Client: The target is a DUF6907 domain-containing protein from Nocardioides sp.: MNAPSHPGLGSDDACPPWCRRDHTAGDHPEDRHHQSSAHLVAMVTGRPTLDPDDQAQPVSAVIRLVRRLGSETTWLELLSEEGPEVRLVVTTESARRLLLDVQRLLTTAET

The starting nanobody, numbered sequentially, is: EVQLVESGGGVVQPGGSLRLSCVASRITHFVHAWAWYRQTPGNQRDWLATIQRKPKPRYADSVKGRFTVSRDNAKNTVYLQMNSLRPEDTALYYCRDLFLEYWGQGTLVTVSS

Here is the predicted structure of the unmutated complex.
């Protein structure tokens, strides 16, 4: 086991190193979670196989890590800010697997 | 750099109303989730309301039914309509970008007879 102890056992939860949330506020319980710095991601989305006239649309999205208080599970969350709704919320395990598979497919597309 | 600026604070009598505004300074920045908090001296900032892109707004029990949060995405602005104000609502009111973790500087609301 390479990891140090998880942030907390029982009721309290220490911040992971990536957490940038200000926990000093009296947040509602549903908003109590750890979160990383967010990154803005510019993307182009569309429906090329469904509607020949429905062309590329720009999307601005936010990607970040989140973990509920008291949980050991870390999620990668990508949510659109403007433009068409885009939502991806997966565990970091799934995100790593997706990254590898996407990279493999993109290598194929360059041939 | 995003800067959040609150406005609309002031002095009002009990039972009165105020509307607070908070605008994000960078026009290209979309705030995914806005929240309002308030703070009295010597205490932590207390959550009042949250508004996201799609879900219904959420409110603290102490303000539910009296306060309404709304947003105007074209103006990159969040509002807090405060009705039936009470002396215990006297506080410094802050807006927050929950996703990018920015805070405003605060606007003072004083409810006094």
């Amino acid at each position: 086991m390479n990891a140090p102890s998880h942030p907390g056992l029982g009721s309290d939860d220490a911040c992971p190193p990536w957490c940038r949330r200000d926990h000093t506020a009296g947040d509602h319980p549903e908003d109590r979670h750890h979160q990383s710095s967010a990154h803005l991601v510019a993307m182009v989305t569309g429906r090329p196989t469904l509607d020949p006239d429905d062309q590329a649309q720009p999307v601005s999205a936010v990607i970040r890590l989140v973990r509920r208080l008291g949980s050991e599970t870390t999620w990668l969350e990508l949510l659109s800010e403007e433009g068409p709704e885009v939502r991806l919320v997966v565990t970091t395990e799934s995100a790593r697997r997706l990254l590898l598979d996407v990279q493999r497919l993109l290598t194929t597309a360059e041939t | 750099e995003v800067q959040l600026v609150e406005s609309g604070g002031g002095v009002v009598q009990p039972g009165g109303s105020l509307r607070l505004s908070c605008v994000a300074s960078r026009i290209t920045h979309f705030v995914h989730a806005w929240a309002w908090y308030r703070q009295t001296p010597g205490n932590q900032r207390d959550w009042l309301a949250t508004i996201q892109r799609k879900p219904k707004p959420r409110y603290a029990d102490s303000v539910k039914g009296r306060f309404t949060v709304s947003r105007d995405n074209a103006k990159n602005t969040v509002y807090l309509q405060m009705n039936s104000l009470r002396p215990e609502d006297t506080a410094l009111y802050y807006c927050r970008d929950l996703f990018l973790e920015y805070w405003g500087q605060g606007t003072l609301v004083t409810v006094s007879s």

Consultant: Every structure and binding effect here is a computed estimate, not a measurement.

Client: Would the mutant with H32T in CDR1 and L98V in CDR3 be predicted to bind less well than the start?

Consultant: The start has no reliable pose, so the old residues' partners are unknown. Yes, less well. Both side chains become smaller and beta-branched, but the placement stays too uncertain to explain the loss.

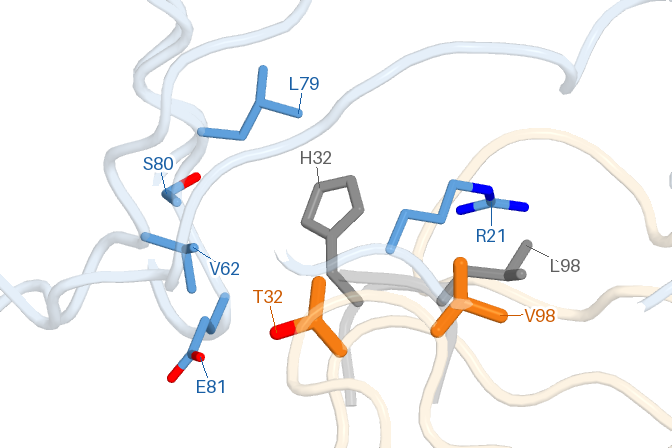
H32T and L98V near target R21, V62 and L79, with old side chains gray, new ones orange and target residues blue throughout. The close-ups each come from a single predicted structure, whose polar contacts are dashed; the text counts only contacts that most of the models share.

Client: Is predicted binding better with F30Y, R53D and R96S, one in each CDR?

Consultant: No, worse. Two positive charges go and a negative one arrives, which may suit this acidic target poorly, though neither pose is dependable.

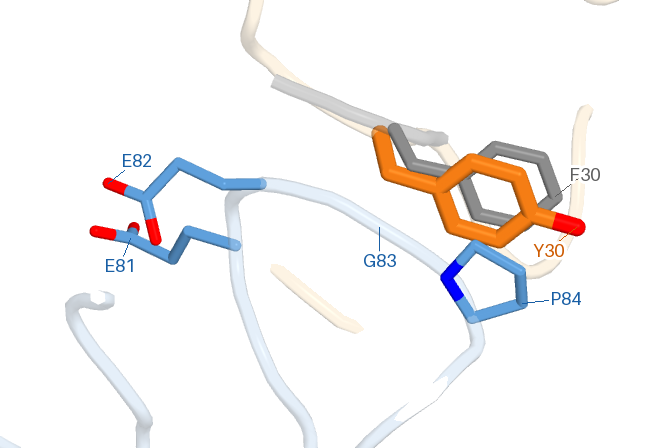
F30Y near target E81 and E82, with the old binder overlaid on the new pose.

Client: What is the expected outcome of F30R with F99S?

Consultant: Probably diminished binding. Two aromatic loop residues turn polar, with no trustworthy contacts to show which matters.

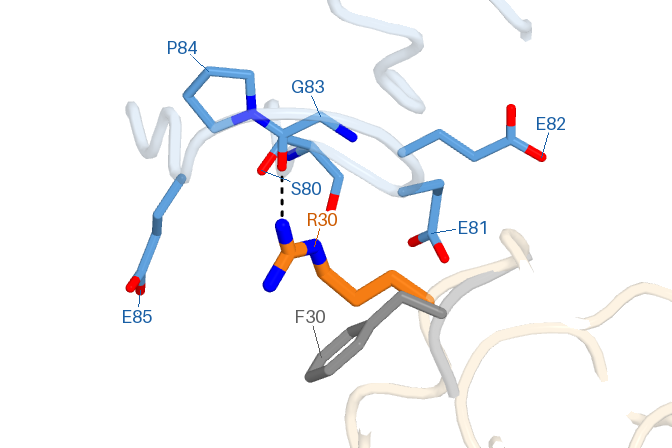
F30R near target E81, E82 and E85, with the old binder overlaid on the new pose.

Client: Would R58I in CDR2 with L98Y be expected to bind less well?

Consultant: Yes, less well. CDR2 loses a charge and CDR3 gains a ring, but the binder still finds no convincing placement.

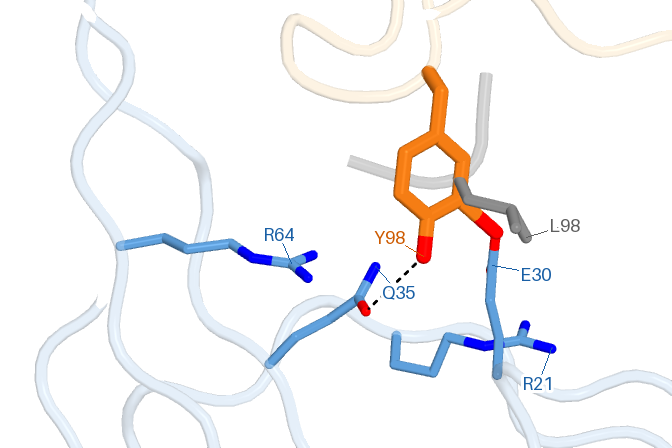
L98Y near target R21, Q35 and R64.

Client: Does the prediction improve with R53D and F99T?

Consultant: No, it worsens. Reversing the charge at 53 could again be costly, but the pose is unsettled and F99T may contribute.

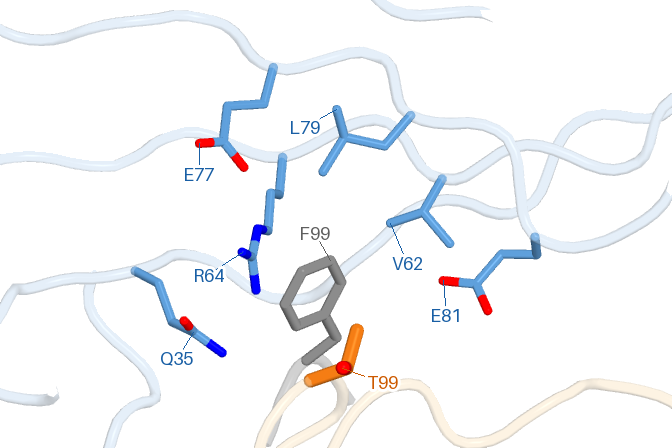
F99T near target Q35, V62 and R64.

Client: What should we expect from R58E with R96S?

Consultant: Probably weaker binding. The binder again becomes more negative, so repulsion is plausible, though no firm pose supports that.

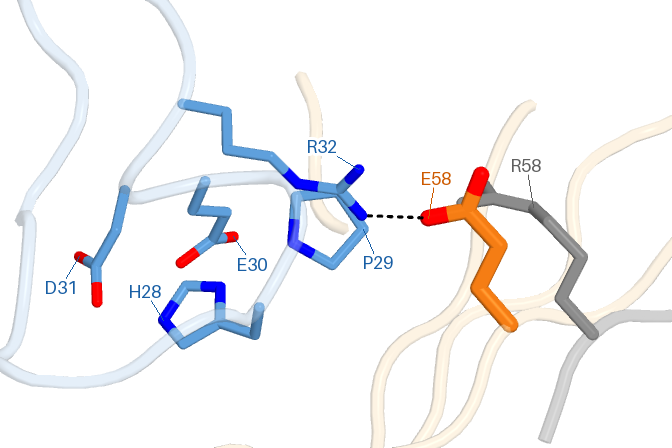
R58E near target H28, E30 and D31.

Client: Would K54F in CDR2 with R96K lower predicted binding?

Consultant: Yes, it would. Position 96 keeps its charge and 54 loses one, but the uncertain placement leaves the cause open. The start remains the running best.

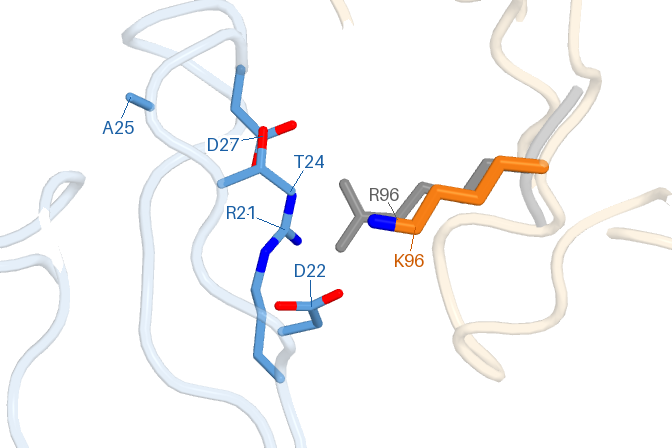
R96K near target R21, D22 and D27.

Client: Is modelled binding better with H32L in CDR1, plus F99I and E101D in CDR3?

Consultant: The old residues have no dependable contacts. Yes, better, and all three edits carry forward. A pose emerges: I99 rests against target R64 and hydrogen-bonds through its backbone to Q35. D101 lies against target R21 and bonds to the backbone of D22, while L32 grazes target L79. The shorter acid and branched isoleucine may help seat CDR3, but their effects can't be separated.

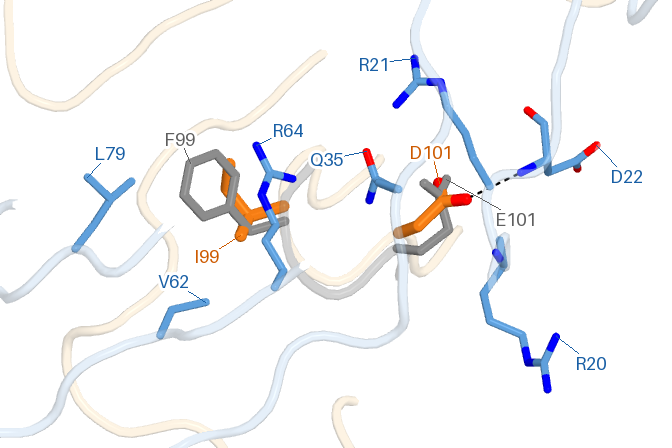
F99I and E101D near target R21, D22, Q35 and R64.

Client: What is the expected outcome of F30S with P57T in CDR2?

Consultant: F30 leans on target E81, and P57 has no lasting contact. Probably improved binding, so both stay. S30 hydrogen-bonds to E81, while T57 remains unengaged. Binder R53 gains packing and a salt bridge with E81, and binder R58 settles against target E30. Removing the ring or freeing the proline's backbone may let CDR2 approach these acids.

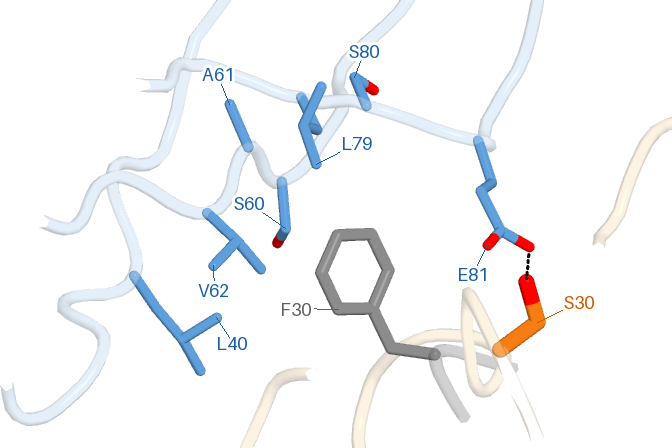
F30S near target V62, L79 and E81.

Client: Would Q52K in CDR2 be predicted to bind less well than the running best?

Consultant: Q52 makes no consistent contact. No, it would bind better, and it is kept. K52 has no steady partner either, so contacts don't explain the gain. Longer-range attraction to the acidic surface is one possibility.

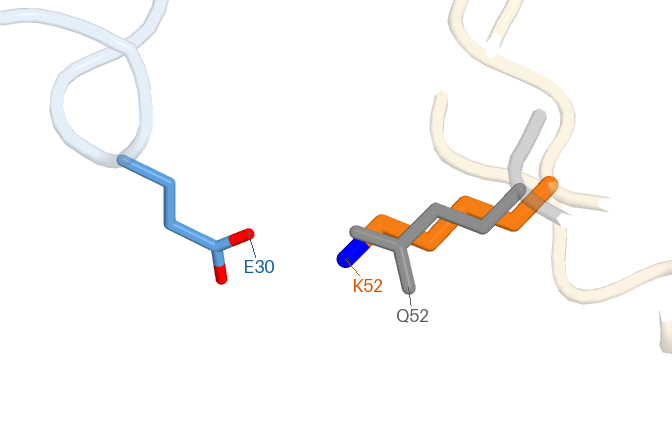
Q52K near target E30.

Client: Is predicted binding better with A33K in CDR1 and L100D in CDR3?

Consultant: A33 has no regular partner, and L100 only brushes target Q35 and A38. Yes, better, and both join the running best. K33 forms a salt bridge with target D31. D100 bonds through its backbone to target R20, and both packs against A38 and bonds to its backbone. Binder R53 also gains a hydrogen bond to target G83's backbone, and binder L98 a backbone bond to target R64. Polar pairing in place of loose contact may help, though neither edit is tested alone.

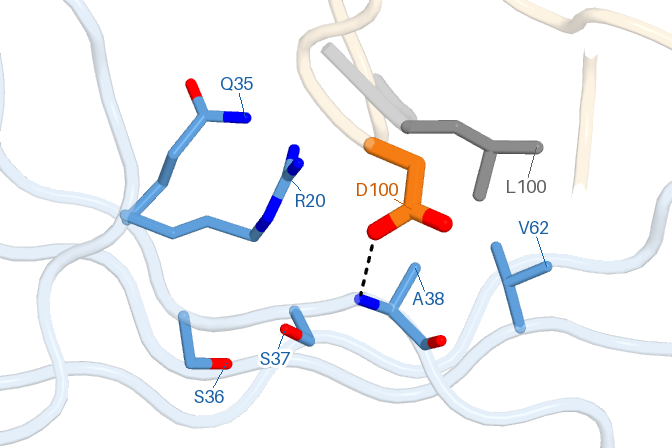
L100D near target R20, Q35 and A38.

Client: What is the expected outcome of R58Y?

Consultant: R58 packs against target H28 and E30, hydrogen-bonding to the first and forming a salt bridge with the second. Probably unchanged binding, so R58 stays. Tyrosine still lies against H28 and hydrogen-bonds to E30, while binder L32 gains contact with target V62. A large side chain that donates a hydrogen bond apparently serves without the charge.

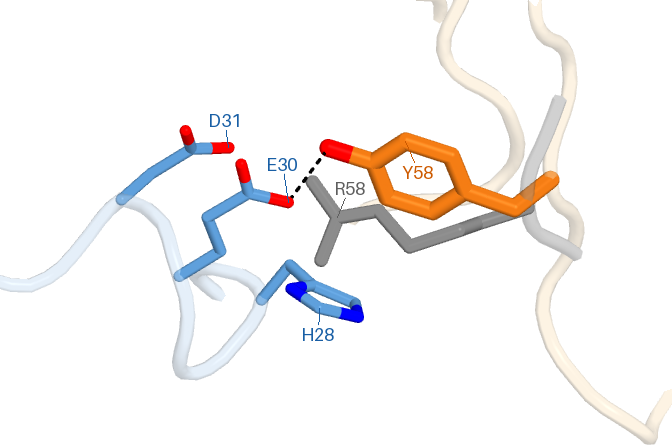
R58Y near target H28, E30 and D31.

Client: Would H29K with K33N, both in CDR1, be expected to bind less well?

Consultant: H29 skims target E81, and K33 pairs with target D31. No, about as well, and neither edit is kept. K29 lightly meets target A38, L40, V62 and E81. N33 has no steady partner, and binder L98 loses its backbone bond to target R64. The salt bridge seems dispensable, unless K29 compensates.

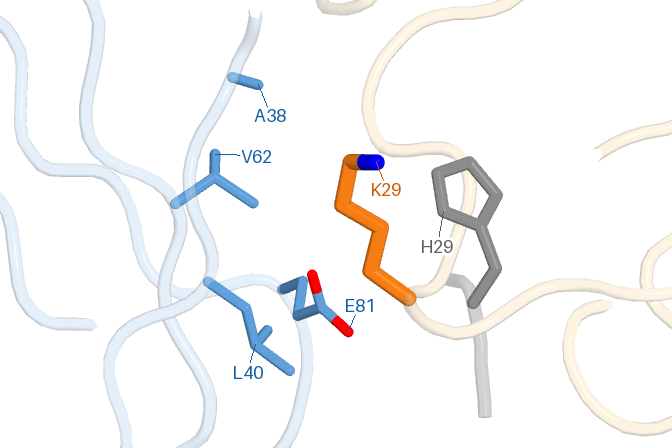
H29K near target A38, L40, V62 and E81.

Client: Does predicted binding improve with L32T and K52V?

Consultant: L32 now rests on target E81, and K52 just reaches target E30. No, it is about the same, and the running best stands. T32 keeps the packing, while V52 has no lasting contact. That cautions against crediting lysine's charge for the earlier gain at 52.

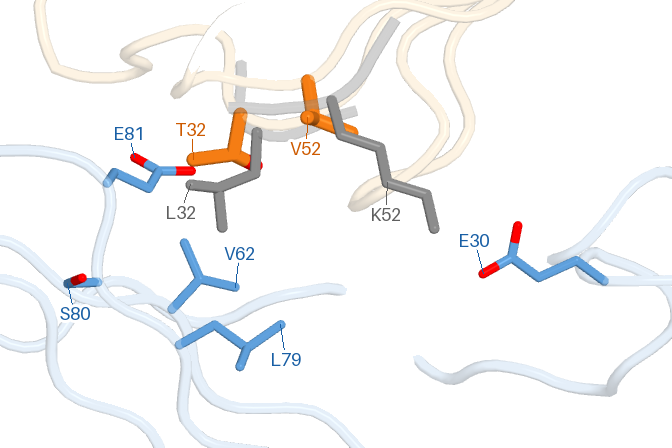
L32T and K52V near target E30, L79 and E81.

Client: What should we expect from K33F with D100E?

Consultant: K33 pairs with target D31, and D100 holds target R20 and A38. Probably unchanged binding, so neither carries forward. F33 packs against target L79, while the longer E100 only grazes A38. Binder K54 loses its salt bridge to target E85, and binder L98 and I99 lose their backbone bonds to target R64. The new hydrophobic contact may offset these losses.

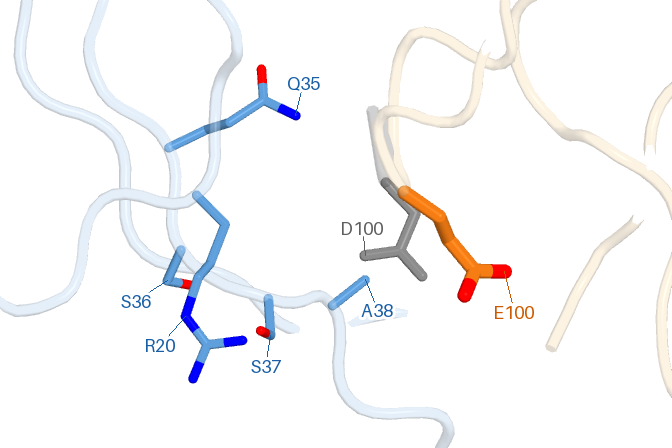
D100E near target R20, Q35 and A38.

Client: Would S30L be predicted to bind less well?

Consultant: S30 hydrogen-bonds with target E81, using backbone atoms on both sides. No, about as well, so serine stays. L30 packs against target E82 instead, suggesting that packing can replace those bonds.

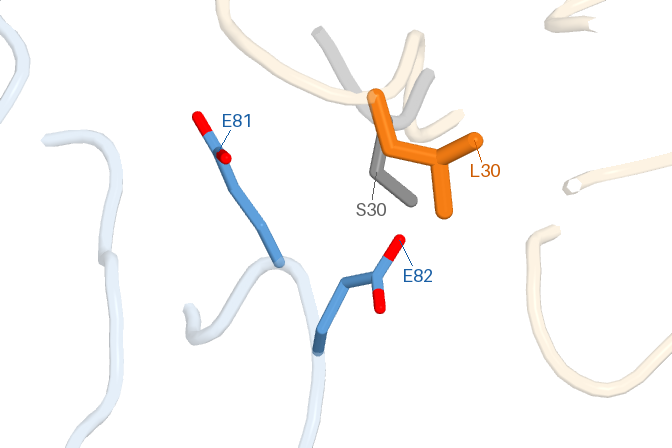
S30L near target E81 and E82.

Client: Which design is best overall?

Consultant: The one carrying F30S, H32L, A33K, Q52K, P57T, F99I, L100D and E101D. It is predicted to bind far better than the start, with moderate confidence in the interface.

Its sequence is: EVQLVESGGGVVQPGGSLRLSCVASRITHSVLKWAWYRQTPGNQRDWLATIKRKPKTRYADSVKGRFTVSRDNAKNTVYLQMNSLRPEDTALYYCRDLIDDYWGQGTLVTVSS

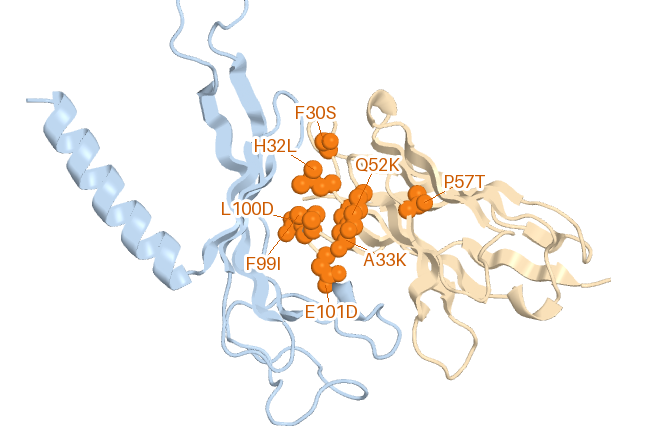
The final complex, target pale blue and binder pale orange, with side chains that differ from the start as orange spheres.

Client: What does this target want from a binder?

Consultant: The predictions favor a CDR3 held largely by backbone hydrogen bonds. Hydrophobic L98 and I99 bond this way to target Q35 and R64, while the short acids D100 and D101 engage target R20 to D22 and A38.

They also favor positive or hydrogen-bonding side chains facing the target's acids. Binder R96 pairs with D27 despite lying near target R21, K54 pairs with E85, and R58 with E30, where tyrosine also serves. Binder R53 bonds to target S80 and G83. The framework contributes too: Y37, R45, W47 and W103 meet the target loop from D22 to H28, though none is varied.

CDR1 looks more tolerant, accepting serine or leucine at 30 and, in paired edits, leucine or threonine at 32 and lysine, asparagine or phenylalanine at 33.

The changes to avoid are acids at 53 or 58, replacing R96, and small polar residues at 99. That advice is tentative, because each appears only alongside other edits and without a reliable pose.